# Tuning a nanobody against an ABM domain-containing protein

The surface that this nanobody covers on its target, an ABM domain-containing protein, has two parts. One is a helical stretch that mixes charged, polar and nonpolar side chains. The other is a patch of strands and loops that includes both ends of the target chain.

Target sequence: MFVRTTYATGDPAKLDQAVQALTGEGREQLTKEPGYRGAGLFVDREVGKLLTGTWWQDEEALRASADRMGELRARVLSGFAATMTVDNWEAAVVSRPESVGEDARFRLTRLEFAPTDADALVDAFENGVLPKLRTMRGFLGGTLFLDRTAGRGTVGAVYADRDSLAASRGPVAGVRGEAASKARATVRSVEEFEVVMIDARPPS

Starting nanobody sequence: QVQLQESGGGLVQAGGSLRLSCAVSGITSPIRFAYWYRQAPGKQRELVAIIASKGTANYADSAKGRFTISRDNTKNTVYLQMDNLKPEDTAVYYCNADIDFWNYWGQGTQVTVSS

The predicted pose of the binder on its target:
Amino acid sequence: MFVRTTYATGDPAKLDQAVQALTGEGREQLTKEPGYRGAGLFVDREVGKLLTGTWWQDEEALRASADRMGELRARVLSGFAATMTVDNWEAAVVSRPESVGEDARFRLTRLEFAPTDADALVDAFENGVLPKLRTMRGFLGGTLFLDRTAGRGTVGAVYADRDSLAASRGPVAGVRGEAASKARATVRSVEEFEVVMIDARPPS
Amino acid sequence: QVQLQESGGGLVQAGGSLRLSCAVSGITSPIRFAYWYRQAPGKQRELVAIIASKGTANYADSAKGRFTISRDNTKNTVYLQMDNLKPEDTAVYYCNADIDFWNYWGQGTQVTVSS
């Protein structure tokens, strides 16, 4: 499965208009795209940050949607976004969140690594990090996305509420440091968001 | 069609043991992660144990030291060995398997621990 992310920053006062457009018209257009499998929308309303993720059944579907989704993105985000970054990823490890409530929170960790270390990073996350996170209170699910050619990755983690997210910061920092060291990966950033929406389409 | 079937539940006295099995059928891709959950009457479903593709396991605090999750990839079967059972372990136990980016649930098996 493949993912496109859009990370945008802008005026916090204009964020809600972008959110409304993304969850309304944007979502209606997106769900009609061939090979669409799911989406996520995450925001930091205080700073004015917005992250979207769109899931595609394969790399062909990801590429085929690029122009149509680029037009939608430009129309919906132009009034909000002062900065914008669009990335394509392979979904290397997925533990899908179940039952995502209104108070859900999200942590995004960005990683860099030598491309030859990608398999070590996958193993460290799948067989180290994720089993540990899964037993933490309020953890709902997590992902590892990779750009193997560029040697970049992201870890996404969904928590049930603000208190669960906050309680996890210390223990997860330890788990993250151990896994990154083992895989020779560099942690570049850690950011936290509110979850606006997570949609998933079942396999046919 | 992917199907998960739990077995091995029943009635046992406190201090006793049970071994649960979860047979997974109808799959064309390997099991990535497998889980045992439990739900007691009037309570939310809770994670008991997780096992990853290479056998790495972790446990909820209530299960540590008493329960062991394992998997047999040749039989596509997941197990939960439950030792030193307590009345608080009384619940319906559910198997869950992550296969090809989707989680599938079994119907559950009742475990009842009498004092």

Residues are numbered sequentially along each chain, without an antibody numbering scheme. Every structure and every effect on binding described here comes from computation rather than experiment.

In the starting model, the binder's CDR2 loop lies along the helical stretch, from target Asp123 to Thr135. CDR1 spans the gap between that stretch and the strand carrying target Ala92 and Val93, while CDR3 lays aromatic rings on the strands and loops. Each mutant is made from the current lead, the best design so far, and compared with it. The starting design is the first lead.

Mutant 1. F33W enlarges a CDR1 ring that rests against target Val93, Glu126 and Leu130. The prediction flags a possible loss of affinity, and the lead is unchanged. Trp33 keeps those neighbours, reaches target Val94 and Ser95, and hydrogen-bonds to the Glu126 backbone. Among other shifts, however, binder Tyr35 loses its hydrogen bond to target Ser95, and binder Asn58 loses its bond to the target Pro131 backbone. The larger ring may gain its contacts by nudging the rest of the interface out of place.

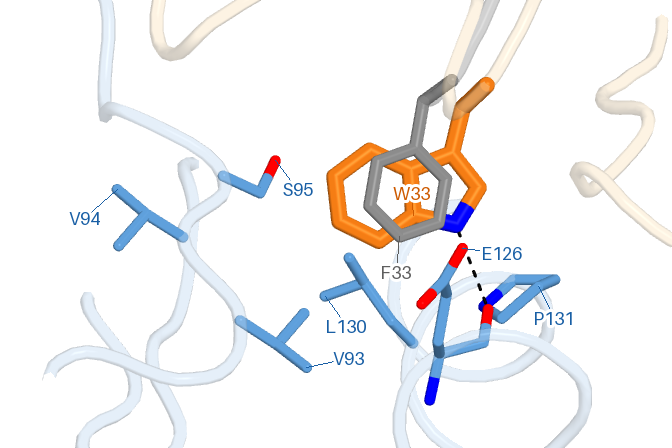
F33W, with the old side chain in gray, the new one in orange, and target residues including Val93, Ser95, Glu126 and Leu130 in blue. In every panel, a dashed line is a polar contact in that particular model; the text counts only contacts that most of the models share.

Mutant 2. F33Y adds a hydroxyl to the ring beside target Val93, Glu126 and Leu130, while D98I removes a CDR3 charge that only grazes target Val94 and Ser95. Predicted binding goes down sharply, and neither replacement is kept. The binder cannot be placed reliably, so there are no new contacts to inspect, and either change could be responsible.

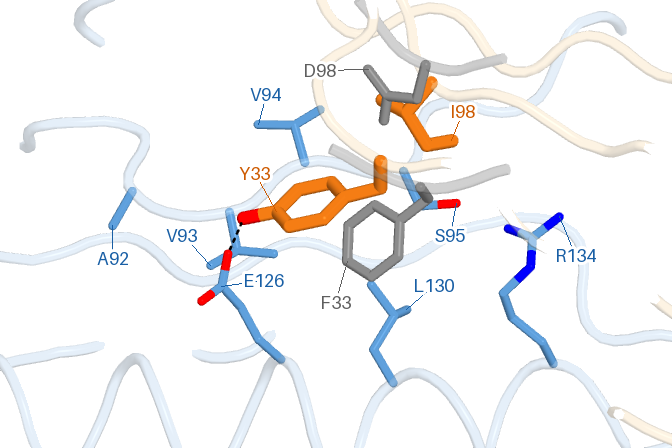
F33Y and D98I, with target Val93, Val94, Ser95, Glu126 and Leu130.

Mutant 3. R32Y replaces a CDR1 arginine that forms a salt bridge with target Glu126 and a hydrogen bond to the target Ala92 backbone. The computed consequence is that binding worsens greatly, so the lead stands. No dependable pose emerges. Tyrosine is neutral, and the loss of a positive partner for Glu126 is a plausible cause.

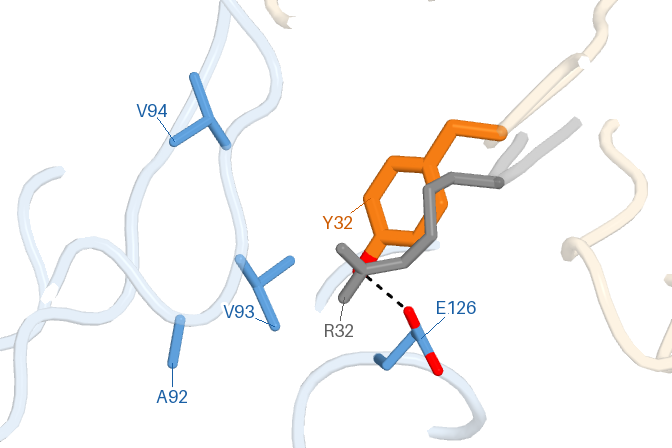
R32Y beside target Ala92, Val93, Val94 and Glu126.

Mutant 4. F33Q puts a flexible amide in place of the ring lying on target Val93, Glu126 and Leu130. Once it is made, the binder is expected to grip far more loosely than the current lead, and the mutant is dropped. Its contacts are unresolved, but a polar group may be costly to bury between a valine and a leucine.

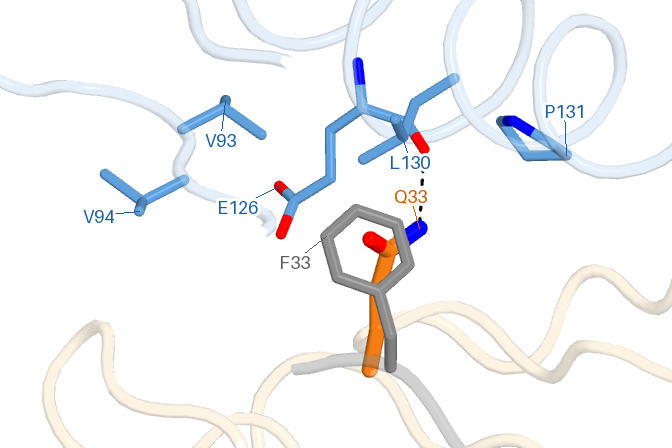
F33Q near target Val93, Glu126 and Leu130.

Mutant 5. I50F introduces a ring where a CDR2 isoleucine sits against target Pro131 and Arg134. The prediction flags a large loss of affinity, and Ile50 stays. The model settles on no clear arrangement. Both side chains are hydrophobic, which suggests that size or shape is the difficulty.

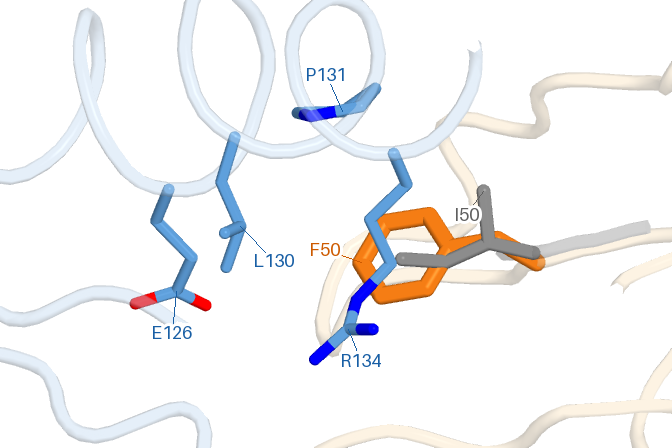
I50F with target Glu126, Leu130, Pro131 and Arg134.

Mutant 6. W102Y shrinks the CDR3 tryptophan that lies across target Arg96, Ala200, Arg201, Pro202 and Pro203. Modelled binding falls steeply, and the lead keeps Trp102. There is no trustworthy structure to examine, but prolines and arginines pack well on broad aromatic faces, and a single ring probably covers too little of this patch.

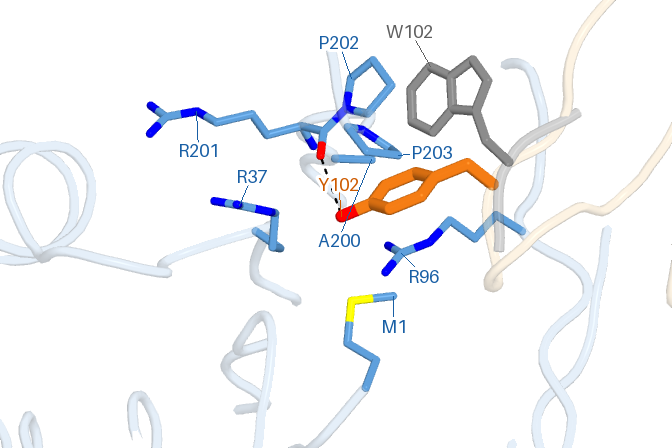
W102Y beside target Arg96 and the stretch from Ala200 to Pro203.

Mutant 7. Two CDR2 positions change: I50V trims a carbon from the side chain touching target Pro131 and Arg134, and Y59I replaces a ring that just brushes target Thr135. The predicted consequence is much weaker binding, and both are discarded. The pose is uncertain. Valine might leave a gap, or the loss of Tyr59 might unsettle the binder itself, and this pair cannot distinguish the two.

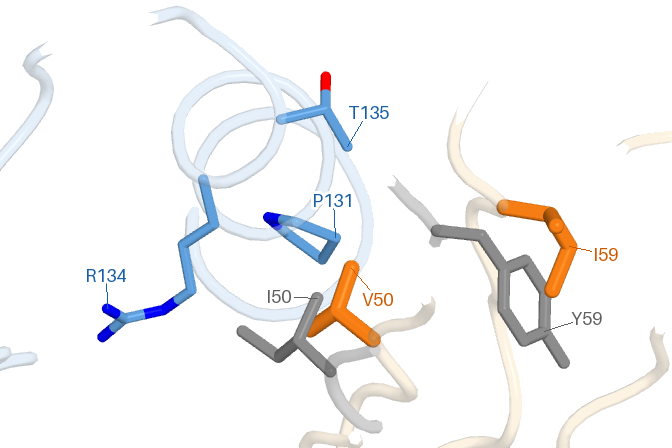
I50V and Y59I, with target Pro131, Arg134 and Thr135.

Mutant 8. F33L exchanges the ring on target Val93, Glu126 and Leu130 for a smaller aliphatic side chain. With this replacement, the binder is predicted to hold the target far less tightly than the current lead, which is retained. No reliable contacts are available to explain why. Hydrophobic character alone is apparently not enough at this position.

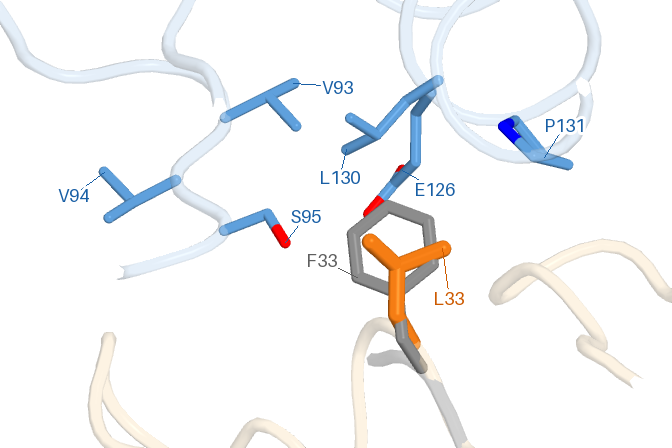
F33L among target Val93, Val94, Glu126 and Leu130.

Mutant 9. S53R places a long, positive side chain where a CDR2 serine hydrogen-bonds to target Glu126. The calculation flags a large drop in affinity, so Ser53 remains. The binder's position is left in doubt. Although arginine complements glutamate in charge, it may be too long for a site where serine already reaches its partner.

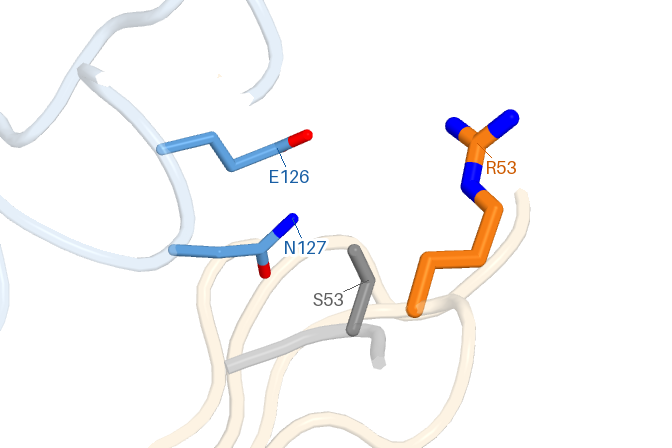
S53R next to target Glu126 and Asn127.

Mutant 10. R32K alters the arginine that bonds to target Glu126 and the Ala92 backbone. T56G removes a CDR2 side chain that touches target Asn127 and Pro131 and hydrogen-bonds to the Asn127 backbone. Predicted binding goes up, and this double mutant becomes the current lead. Lys32 keeps the salt bridge but not the bond to Ala92, and Gly56 only skims its neighbours. Binder Lys54 also stops packing against target Asp123. These losses do not explain the gain, and neither replacement can be credited alone. Set beside R32Y, the result does suggest that position 32 needs a positive charge more than it needs arginine.

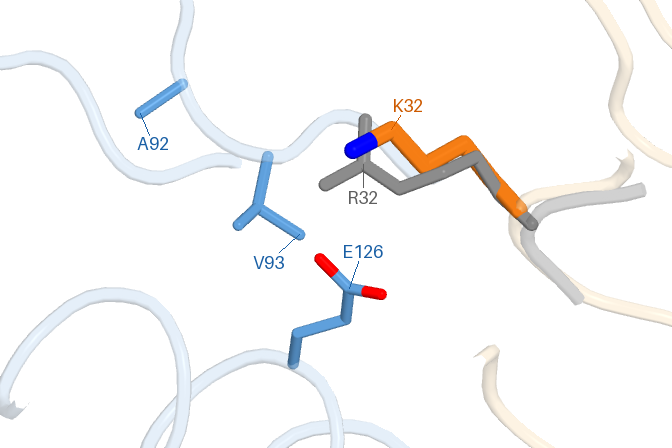
R32K with target Ala92, Val93 and Glu126.

Mutant 11. N58T shortens a CDR2 asparagine that rests on target Pro131 and Thr135, hydrogen-bonding to Thr135 and to the proline's backbone. The modelled consequence is that binding worsens severely, and the replacement is not kept. No convincing pose is found. Threonine branches at its beta carbon, right beside the backbone, and bulk there may crowd the target helix.

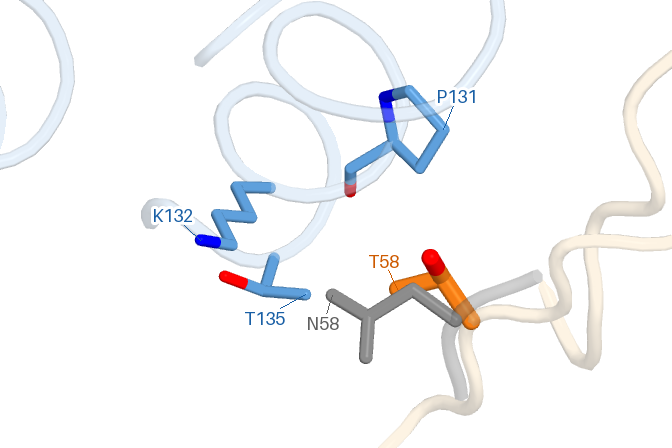
N58T beside target Pro131, Lys132 and Thr135.

Mutant 12. F33Y again modifies the ring on target Val93, Glu126 and Leu130, now alongside N58I, which replaces the amide bonded to target Pro131 and Thr135. Once both are made, the binder is expected to grip much more loosely than the current lead, so the pair is set aside. The complex is too uncertain to read. Isoleucine shares threonine's beta branch, but F33Y has now appeared in two unfavorable pairs, so either could be at fault.

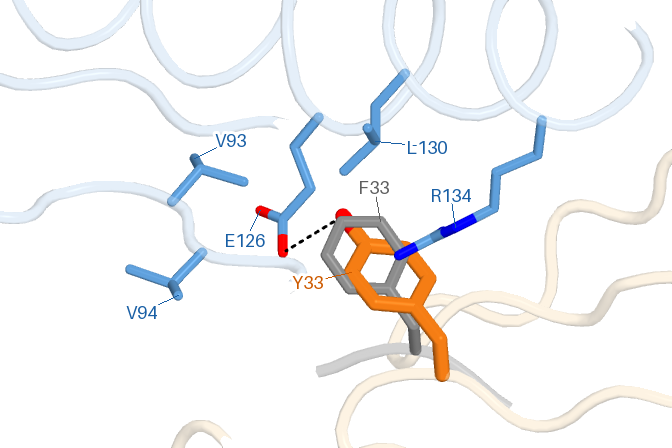
F33Y near target Val93, Glu126, Leu130 and Arg134.

Mutant 13. N58G removes the whole side chain that packs against and bonds to target Pro131 and Thr135. The prediction flags a possible gain in affinity, and N58G joins R32K and T56G in the current lead. Gly58 hardly meets either residue, but the binder's framework Tyr37 gains a hydrogen bond to target Arg134. Clearing this space may let the binder settle better against the helix, which would also fit the results with branched side chains. The asparagine's hydrogen bonds appear dispensable.

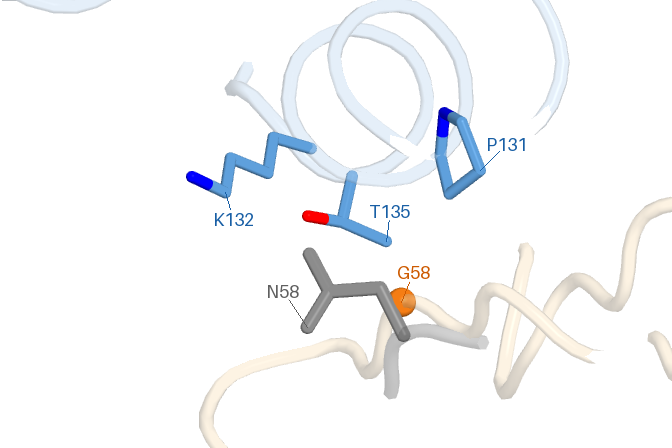
N58G with target Pro131, Lys132 and Thr135.

Mutant 14. F33I puts a beta-branched aliphatic side chain in place of the ring touching target Val93, Glu126 and Leu130. Computed binding rises, and F33I is carried into the current lead. Ile33 itself packs only against Glu126, but three hydrogen bonds appear from the binder's backbone: Ser53 to target Glu126, Gly56 to target Asn127, and Phe101 to target Arg96. Binder Lys54 gives up its salt bridge with target Asp123. A compact residue may allow the neighbouring loops to seat more closely. Leucine is the same size and fared badly, but it was tried in the starting design, so the difference could reflect shape, the intervening replacements, or both.

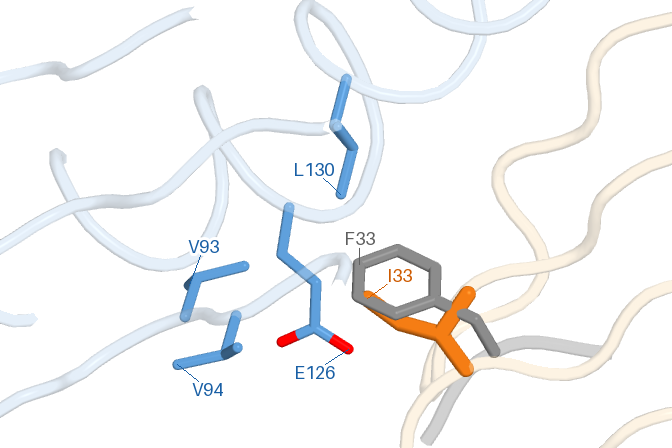
F33I among target Val93, Val94, Glu126 and Leu130.

Mutant 15. S53Y enlarges the serine that now bonds to target Glu126 through both side chain and backbone. W102F reduces the ring system covering target Arg96 and Ala200 to Pro203. The expected consequence is far poorer binding, and the lead is unchanged. There is no credible pose and no way to divide the blame, though both changes echo earlier losses, with more bulk at position 53 and less aromatic surface at 102.

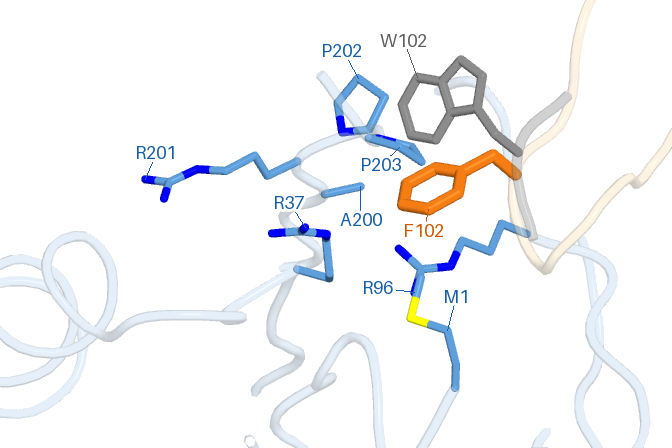
W102F beside target Arg96, Ala200, Arg201, Pro202 and Pro203.

Mutant 16. A52V adds two methyl groups to a CDR2 alanine tucked against target Glu126 and Asn127. With valine in place, the binder is predicted to grip far more weakly than the current lead, which keeps Ala52. The new contacts cannot be established, but the loop probably lies too close to the helix to accept a branch.

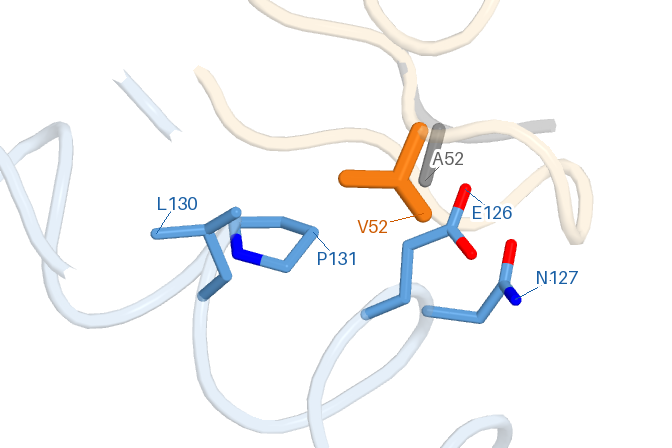
A52V laid onto the earlier design's pose, with target Glu126, Asn127, Leu130 and Pro131.

Mutant 17. N103P puts proline at a CDR3 position that makes only glancing contact with target Arg96. The prediction flags little or no change in affinity, and the lead keeps Asn103. Pro103 does pack against Arg96, but this contact seems to add little, or is offset by the constraint that proline places on the loop.

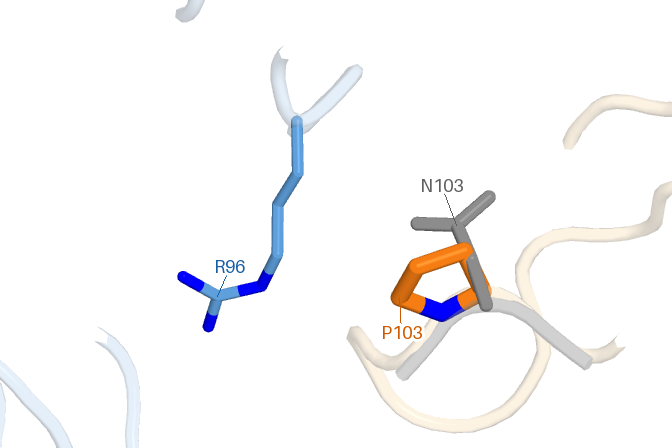
N103P next to target Arg96.

The best design overall is mutant 14, which carries R32K, F33I, T56G and N58G. It is predicted to bind far better than the starting design, and its interface is modelled with confidence.

Final nanobody sequence: QVQLQESGGGLVQAGGSLRLSCAVSGITSPIKIAYWYRQAPGKQRELVAIIASKGGAGYADSAKGRFTISRDNTKNTVYLQMDNLKPEDTAVYYCNADIDFWNYWGQGTQVTVSS

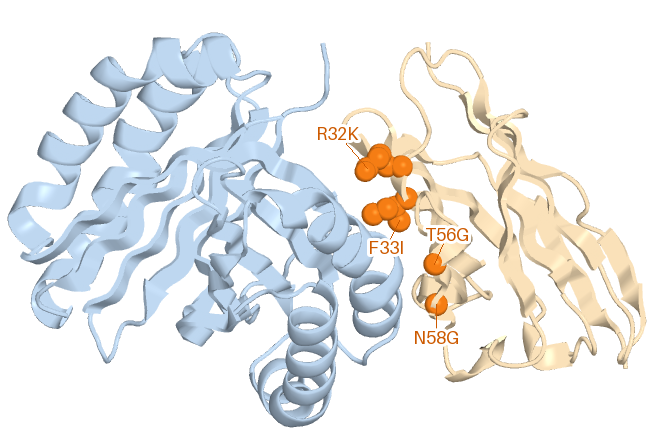
The whole final complex, with the target in pale blue, the binder in pale orange, and the side chains that differ from the start as orange spheres.

Along the target's helical stretch, the predictions favor a close fit around Glu126 and Asn127. Target Glu126 takes a salt bridge from binder Lys32, hydrogen bonds from Ser53, and packing from Ile33 and Ala52, while target Asn127 bonds to the binder's backbone at Lys54 and Gly56. This calls for a positive residue at 32 and small residues at 52 and 53. Isoleucine is the best choice seen at 33, at least alongside the other retained replacements. Glycine is favored at 58, and at 56 it is supported only in combination with Lys32. Binder Ile50 suits target Pro131 and Arg134, and that arginine also meets binder Tyr35, Tyr37 and Leu47.

On the strands and loops, the predictions favor broad aromatic cover, especially tryptophan at binder position 102 over target Arg96 and Ala200 to Pro203. Binder Phe101 lies on target Met1, Ala91 and Val94, and binder Arg45 and Trp105 engage target Glu98, although these three binder positions were never varied. The changes to avoid are losing the charge at 32, adding bulk at 50, 52 or 53, placing a beta branch at 58, and shrinking the ring system at 102. Extra side-chain contacts are a poor guide here, since every predicted gain comes with smaller side chains facing the helix.